User: The target is a Salmonella outer membrane protein beta-barrel domain-containing protein: MPVRHQVKITGEKKMNKMLLAGSAGIVLLSAAASPVWADDNASTFSLGYAQSHTNHAGTLRGVRLANNYEMSPDWGLTTSFAWLNGSQRYSDESSNGRVTTRYYSLLAGPSWKINNQLSLYSQVGPVLLHQRDHGINESDSKVGYGYSAGVAYTPVSNVAITLGYEGADFDATHNSGSLNSNGFNLGVGYRF
The starting design is a 63-residue minibinder: ETAFERARRKFEEFLRAFRELEEAEDGEDREEGFRRLIEAFIEFSDALPAFVEEAMEEARRRQ

The predicted pose of the binder on its target:
């Protein structure tokens, strides 16, 4: 029976780095080689960096996946999934510890082609904020609604560059006040 | 299977892939999990257009 509990903590940083570098490269190359998306309507998959600031949780950083399906030459249906993480430490007279925050969003909405190289998009959908206080081993989750808007630039027919804004609002409890998130994302995509 | 049922099935597969990625314990499992998550996300996203088209066609038939 192996005893490996100590190893979990030390490997977390290395696993995240491998996940970003290796997986993103492999998936983009695999998707680019797949003929299954070469049907009548084009799809563009994007992978990006996302950063947000959330009240009382500080700066969160992570990744955004997005896909745009061209419904017609003029418009499309775009969907995105983002997950961001952050942590903050605290100390007071009775306790100290660390609060970790995770933010997840799943958004969808229309995109509009302005010309052959420029598109706009707007999205809405559910978001989830999960916080865990390691000092007292308590956690909480909040559900909210998110909204996003941005632009996609297609310098050549199979490459997209995206820049967007994503905001979210969560229901406040009576004594907690408003909780919201605002952030940006920057991504690169491939059109099939 | 209707377009709605297909989109729902793909969404459930996406959620499953994400849960599996969060539960992965080592680096190779995490890389594989991330690849599967992206594939599931693309499949879900590509299933949404058919649902939208069916909803629009139904709306036209009811005018």
């Amino acid at each position: 029976m192996p005893v490996r509990h100590q190893v979990k903590i030390t490997g977390e940083k290395k696993m995240n780095k491998m996940l970003l570098a290796g997986s993103a490269g492999i998936v983009l190359l695999s998707a680019a080689a797949s003929p299954v998306w070469a049907d009548d309507n084009a799809s563009t998959f994007s992978l990006g960096y996302a950063q947000s600031h959330t009240n009382h949780a500080g700066t969160l950083r992570g990744v955004r996946l997005a896909n745009n399906y061209e419904m017609s030459p003029d418009w499309g249906l775009t969907t995105s999934f983002a997950w961001l993480n952050g942590s903050q430490r605290y100390s007071d007279e009775s306790s100290n510890g660390r609060v970790t925050t995770r933010y997840y969003s799943l958004l969808a909405g229309p995109s509009w082609k302005i010309n052959n190289q420029l598109s706009l998009y707007s999205q809405v959908g559910p978001v989830l904020l999960h916080q865990r206080d390691h000092g007292i081993n308590e956690s909480d989750s909040k559900v909210g609604y998110g909204y996003s808007a941005g632009v996609a630039y297609t310098p050549v027919s199979n490459v997209a560059i995206t820049l967007g804004y994503e905001g979210a609002d969560f229901d406040a409890t009576h004594n907690s006040g408003s909780l919201n998130s605002n952030g940006f994302n920057l991504g690169v995509g491939y059109r099939f | 299977e209707t377009a709605f049922e297909r989109a729902r099935r793909k969404f459930e597969e996406f959620l499953r892939a994400f849960r599996e990625l969060e539960e992965a314990e080592d680096g190779e499992d995490r890389e594989e999990g991330f690849r599967r998550l992206i594939e599931a996300f693309i499949e879900f996203s590509d299933a949404l257009p058919a649902f939208v088209e069916e909803a629009m066609e139904e709306a036209r038939r009811r005018q």
Where do they meet?

Expert: The binder's two helices lie against a largely hydrophobic face of the target's strands. Helix 1 covers target Phe81, Trp83, Tyr104 and Leu106, while helix 2 runs across target Phe45, Leu65, Asn67, Tyr69 and Leu77. All structures and outcomes here are computed predictions rather than measurements.

User: What do Ala7Tyr in helix 1 and Asp26Glu in the loop do together?

Expert: Predicted binding is stronger, so this mutant becomes the template, the best design so far and the base for further mutations. Ala7 has no stable contact, whereas Tyr7 rests against target Leu20 and hydrogen-bonds to target Ser23. Neither loop residue engages the target. Tyrosine is the likelier contributor, but the mutations are not tested separately.

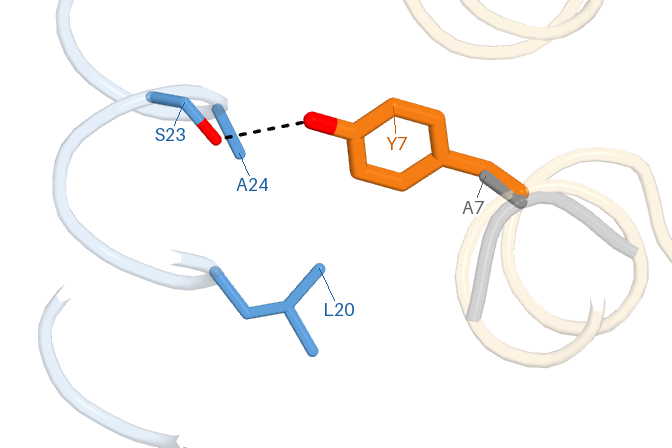
Ala7Tyr near target Leu20, Ser23 and Ala24, with the old side chain gray, the new one orange and target residues blue. These views use one predicted model apiece and draw its polar contacts as dashes; only those that persist from model to model count as bonds in the text.

User: And Asp46Asn, in helix 2?

Expert: Predicted binding is improved, and Asn46 is kept. Both side chains hydrogen-bond to target Ser43 and Asn67, so the benefit may come from removing a negative charge beside this uncharged patch. Binder Pro49 also gains contact with target Leu77.

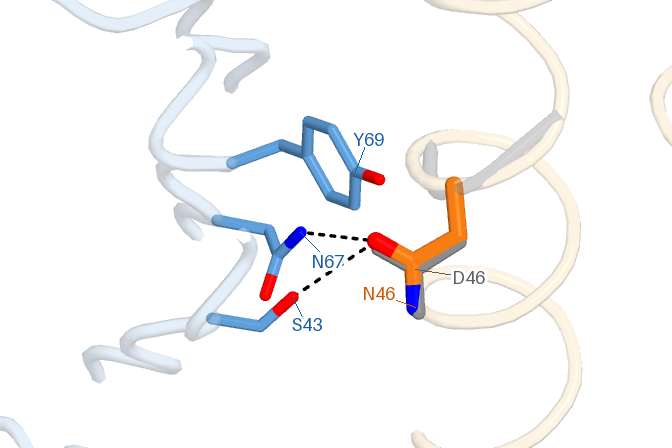
Asp46Asn overlaid beside target Ser43, Asn67 and Tyr69.

User: What about Phe18Met with Glu53Leu, one in each helix?

Expert: Predicted binding is weaker, so neither is retained. Phe18 touches target Phe81, Trp83 and Tyr104, but methionine misses Trp83. Leu53 meets target Met71, as glutamate does. The binder shifts: its Phe34 leaves target Leu47, and its Ile38 replaces Leu37 against target Leu65. A ring may suit the aromatic cluster better, though either mutation could be responsible.

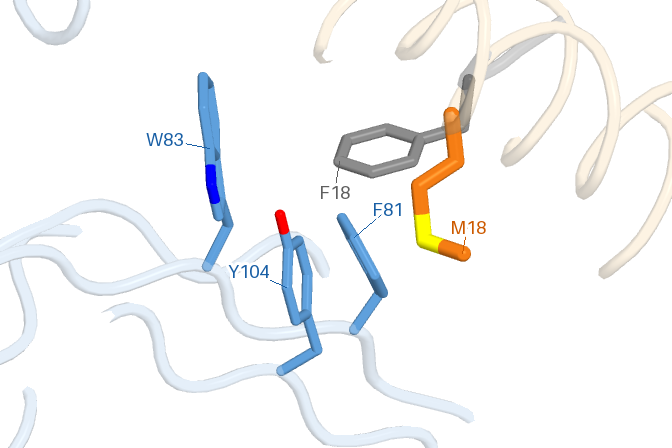
Phe18Met with target Phe81, Trp83 and Tyr104.

User: How does Glu22Asp in helix 1 fare?

Expert: It reduces predicted binding, and Glu22 stays. Glutamate forms a salt bridge with target Arg102 and a hydrogen bond with target Tyr104. The shorter aspartate pairs with target Lys8 and Arg102 but drops the hydrogen bond, while binder Pro49 loses target Met71. An added salt bridge is no guarantee of improvement.

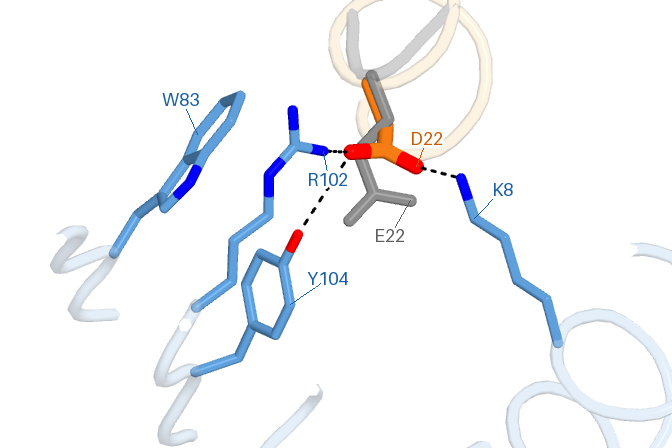
Glu22Asp overlaid among target Lys8, Trp83, Arg102 and Tyr104.

User: Suppose helix 1 takes both Phe14Leu and Phe18Tyr?

Expert: Predicted binding is far weaker, and both are discarded. In the template, both phenylalanines lie against target Phe81, with Phe18 also reaching target Trp83 and Tyr104. The mutant cannot be placed reliably, so its contacts are unknown. Losing one ring or adding a hydroxyl to the other might disrupt this packing.

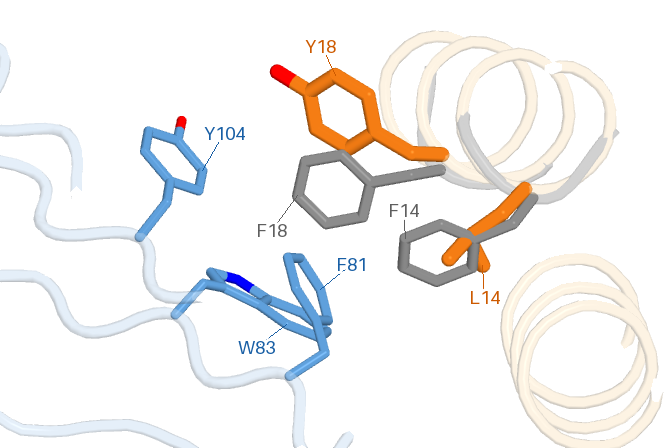
Phe14Leu and Phe18Tyr laid onto the earlier pose, with target Phe81, Trp83 and Tyr104.

User: What happens with Pro49Ala in helix 2?

Expert: This mutant has stronger predicted binding and becomes the template. Proline touches target Tyr69, Met71 and Leu77, while alanine keeps only Tyr69. However, binder Val52 now meets target Met71 and binder Glu53 hydrogen-bonds to target Tyr69, although binder Ser45 loses target Thr79. Proline strains helices, so replacing it may let this stretch settle better.

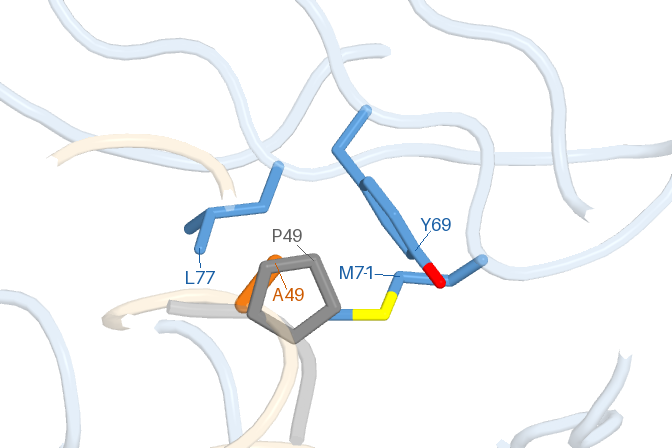
Pro49Ala overlaid near target Tyr69, Met71 and Leu77.

User: And Arg19Lys in helix 1, combined with Asn46Asp?

Expert: Predicted binding is reduced, so the template stands. Lysine loses arginine's salt bridge to target Glu12. Asp46 hydrogen-bonds to target Ser43 and Asn67, which Asn46 only grazes in this template. The binder also moves, separating its Tyr7 and Phe11 from target Leu20 and its Leu15 from target Asn16. This pair alone cannot show which mutation is costly.

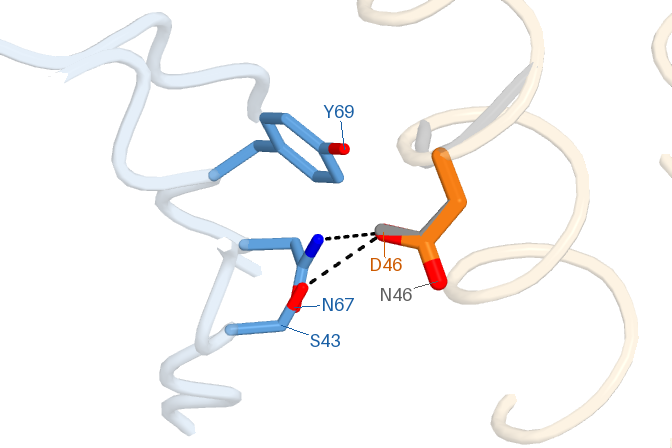
Asn46Asp overlaid beside target Ser43, Asn67 and Tyr69.

User: What does Arg19Glu do alone?

Expert: Predicted binding is essentially unchanged, and Arg19 remains. The salt bridge gives way to a glutamate touching target Glu12, with like charges close together. That tolerance suggests the bridge matters little, and points toward Asp46 as the previous mutant's problem.

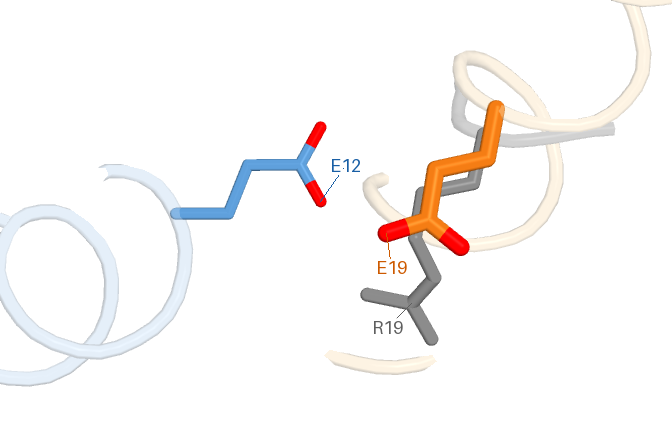
Arg19Glu next to target Glu12.

User: How about Glu22Met?

Expert: Predicted binding stays about level, so the template keeps Glu22. Methionine gives up the polar links to target Arg102 and Tyr104 and only brushes target Trp83. Binder Leu15 and Ile38 also lose target Asn16 and Leu65, respectively. The polar links therefore look dispensable, and the missing hydrogen bond alone does not explain aspartate's result.

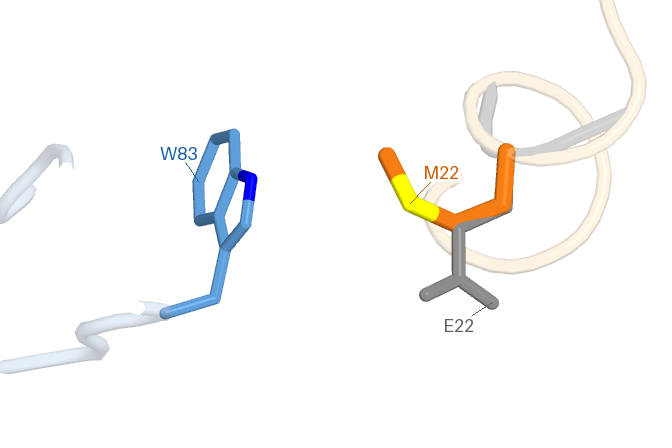
Glu22Met overlaid near target Trp83.

User: What comes of Leu21Tyr in helix 1?

Expert: Predicted binding is improved, and Tyr21 joins the template. Both residues sit against target Trp83, but an aromatic ring may match the broad indole better. The gain comes despite binder Glu22, Phe34 and Glu53 losing their respective interactions with target Arg102, Leu65 and Tyr69.

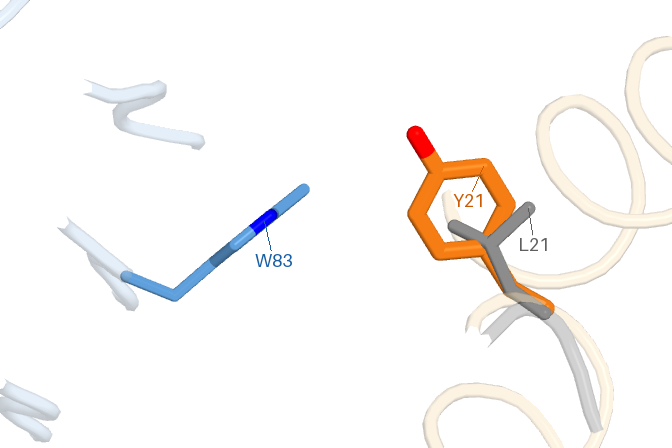
Leu21Tyr overlaid against target Trp83.

User: And Asn46Asp by itself?

Expert: Weaker predicted binding results, so Asn46 stays. Either residue only skims target Ser43, Asn67 and Tyr69, and the binder shifts. The contacts do not explain the difference, but every comparison here fits a preference for the neutral amide over the carboxylate.

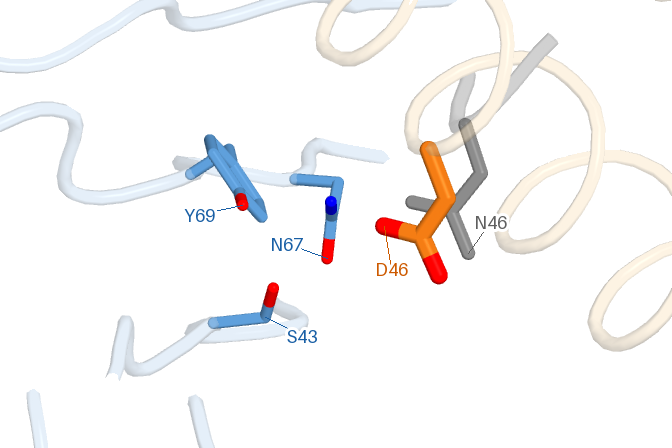
Asn46Asp with target Ser43, Asn67 and Tyr69.

User: What is the effect of Tyr21Asn?

Expert: Predicted binding is sharply reduced, and Tyr21 is retained. Tyrosine lies against target Trp83, which the small, polar asparagine scarcely reaches. Together with leucine's result, this suggests the position benefits from a large nonpolar surface, particularly a ring.

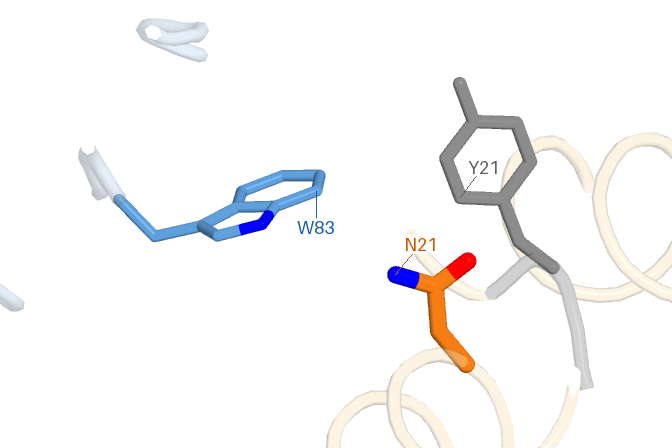
Tyr21Asn beside target Trp83.

User: How does Phe44Tyr in helix 2 compare?

Expert: It leaves predicted binding about the same and is not adopted. Both rings contact target Leu106, and binder Ser45 gains a hydrogen bond to target Thr79. The hydroxyl seems tolerated without adding much.

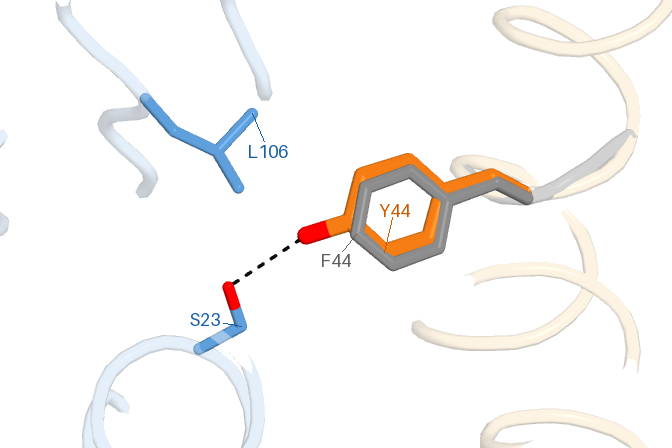
Phe44Tyr overlaid near target Ser23 and Leu106.

User: And Ala55Val, further along that helix?

Expert: Predicted binding is effectively unchanged, so Ala55 remains. Neither side chain makes a lasting target contact, which probably leaves the extra bulk with nothing to do.

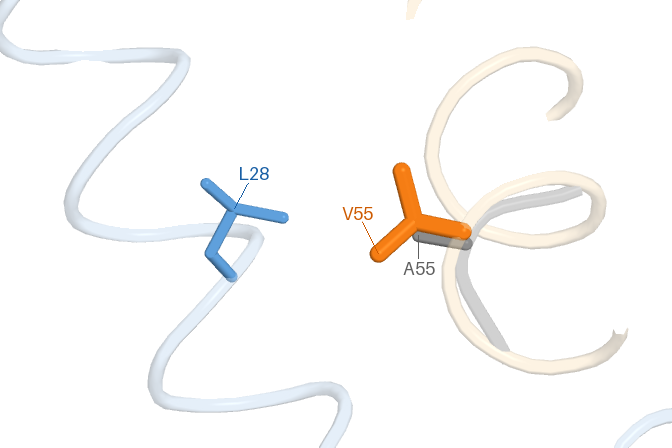
Ala55Val overlaid, with target Leu28.

User: What about Phe14Val in helix 1 with Ile38Phe in helix 2?

Expert: Predicted binding is much weaker, and neither is carried forward. In the template, Phe14 meets target Phe81 and Ile38 meets target Phe45. The mutant has no trustworthy placement. Valine might leave a gap, or phenylalanine might crowd its neighbors, but their effects cannot be separated.

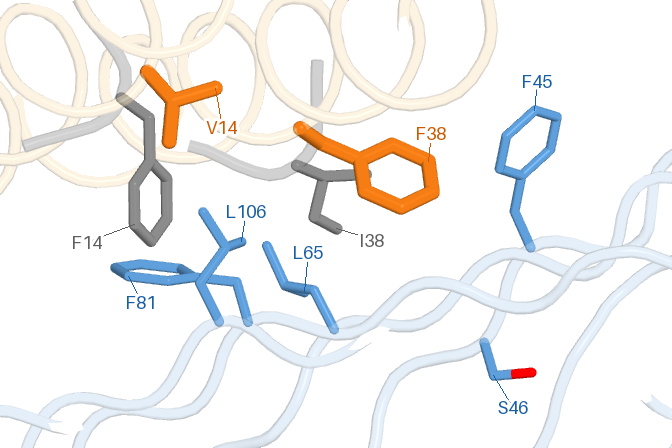
Phe14Val and Ile38Phe with target Phe45, Ser46, Leu65, Phe81 and Leu106.

User: What does Phe51Tyr in helix 2 give?

Expert: Predicted binding is similar, and the template keeps Phe51. Neither ring engages the target consistently. The binder shifts and its Glu53 touches target Tyr69, without evident benefit.

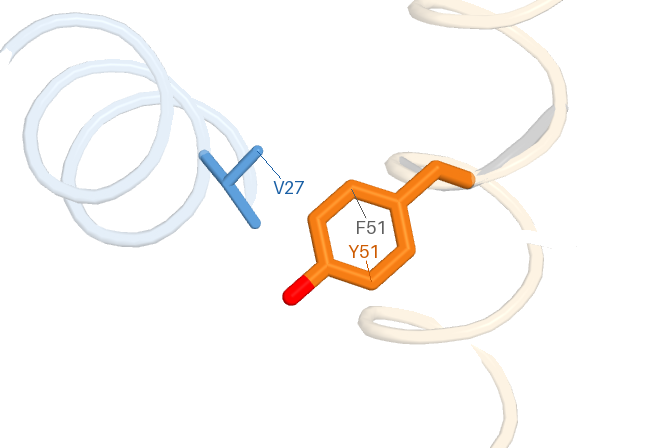
Phe51Tyr overlaid, with target Val27.

User: Which design is best overall?

Expert: The template carrying Ala7Tyr, Leu21Tyr, Asp26Glu, Asp46Asn and Pro49Ala. Its predicted binding is far stronger than the starting design's, and its interface is modelled with confidence.

Its sequence is: ETAFERYRRKFEEFLRAFREYEEAEEGEDREEGFRRLIEAFIEFSNALAAFVEEAMEEARRRQ

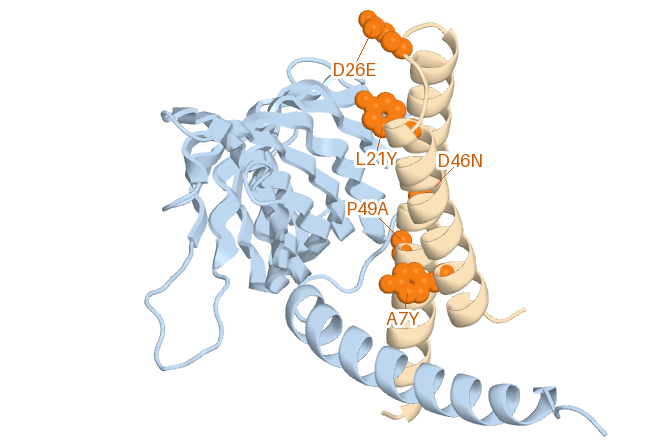
The whole final complex, with the target pale blue, the binder pale orange and side chains that differ from the start as orange spheres.

User: What does this target want from a binder?

Expert: The predictions favor broad aromatic and hydrophobic coverage. On helix 1, that means Phe11 against target Leu106, and Phe14, Phe18 and Tyr21 over the target's Phe81, Trp83 and Tyr104 cluster. Tyr7 may help, though it is tested only alongside Glu26.

On helix 2, Phe34, Leu37, Ile38, Phe41 and Ile42 cover the region around target Phe45 and Leu65. Binder Phe41 reaches most widely but is never mutated. Binder Leu48, Val52 and Met56 extend the nonpolar face to target Leu77, Met71 and Trp75. The predictions prefer neutral asparagine at binder position 46 and helix-friendly alanine at 49.

They disfavor aspartate at binder positions 22 and 46, asparagine at 21 and proline at 49. Every mutant replacing Phe14 or Phe18 also fares worse, though each carries two mutations. The salt bridges from binder positions 19 and 22 appear to add little.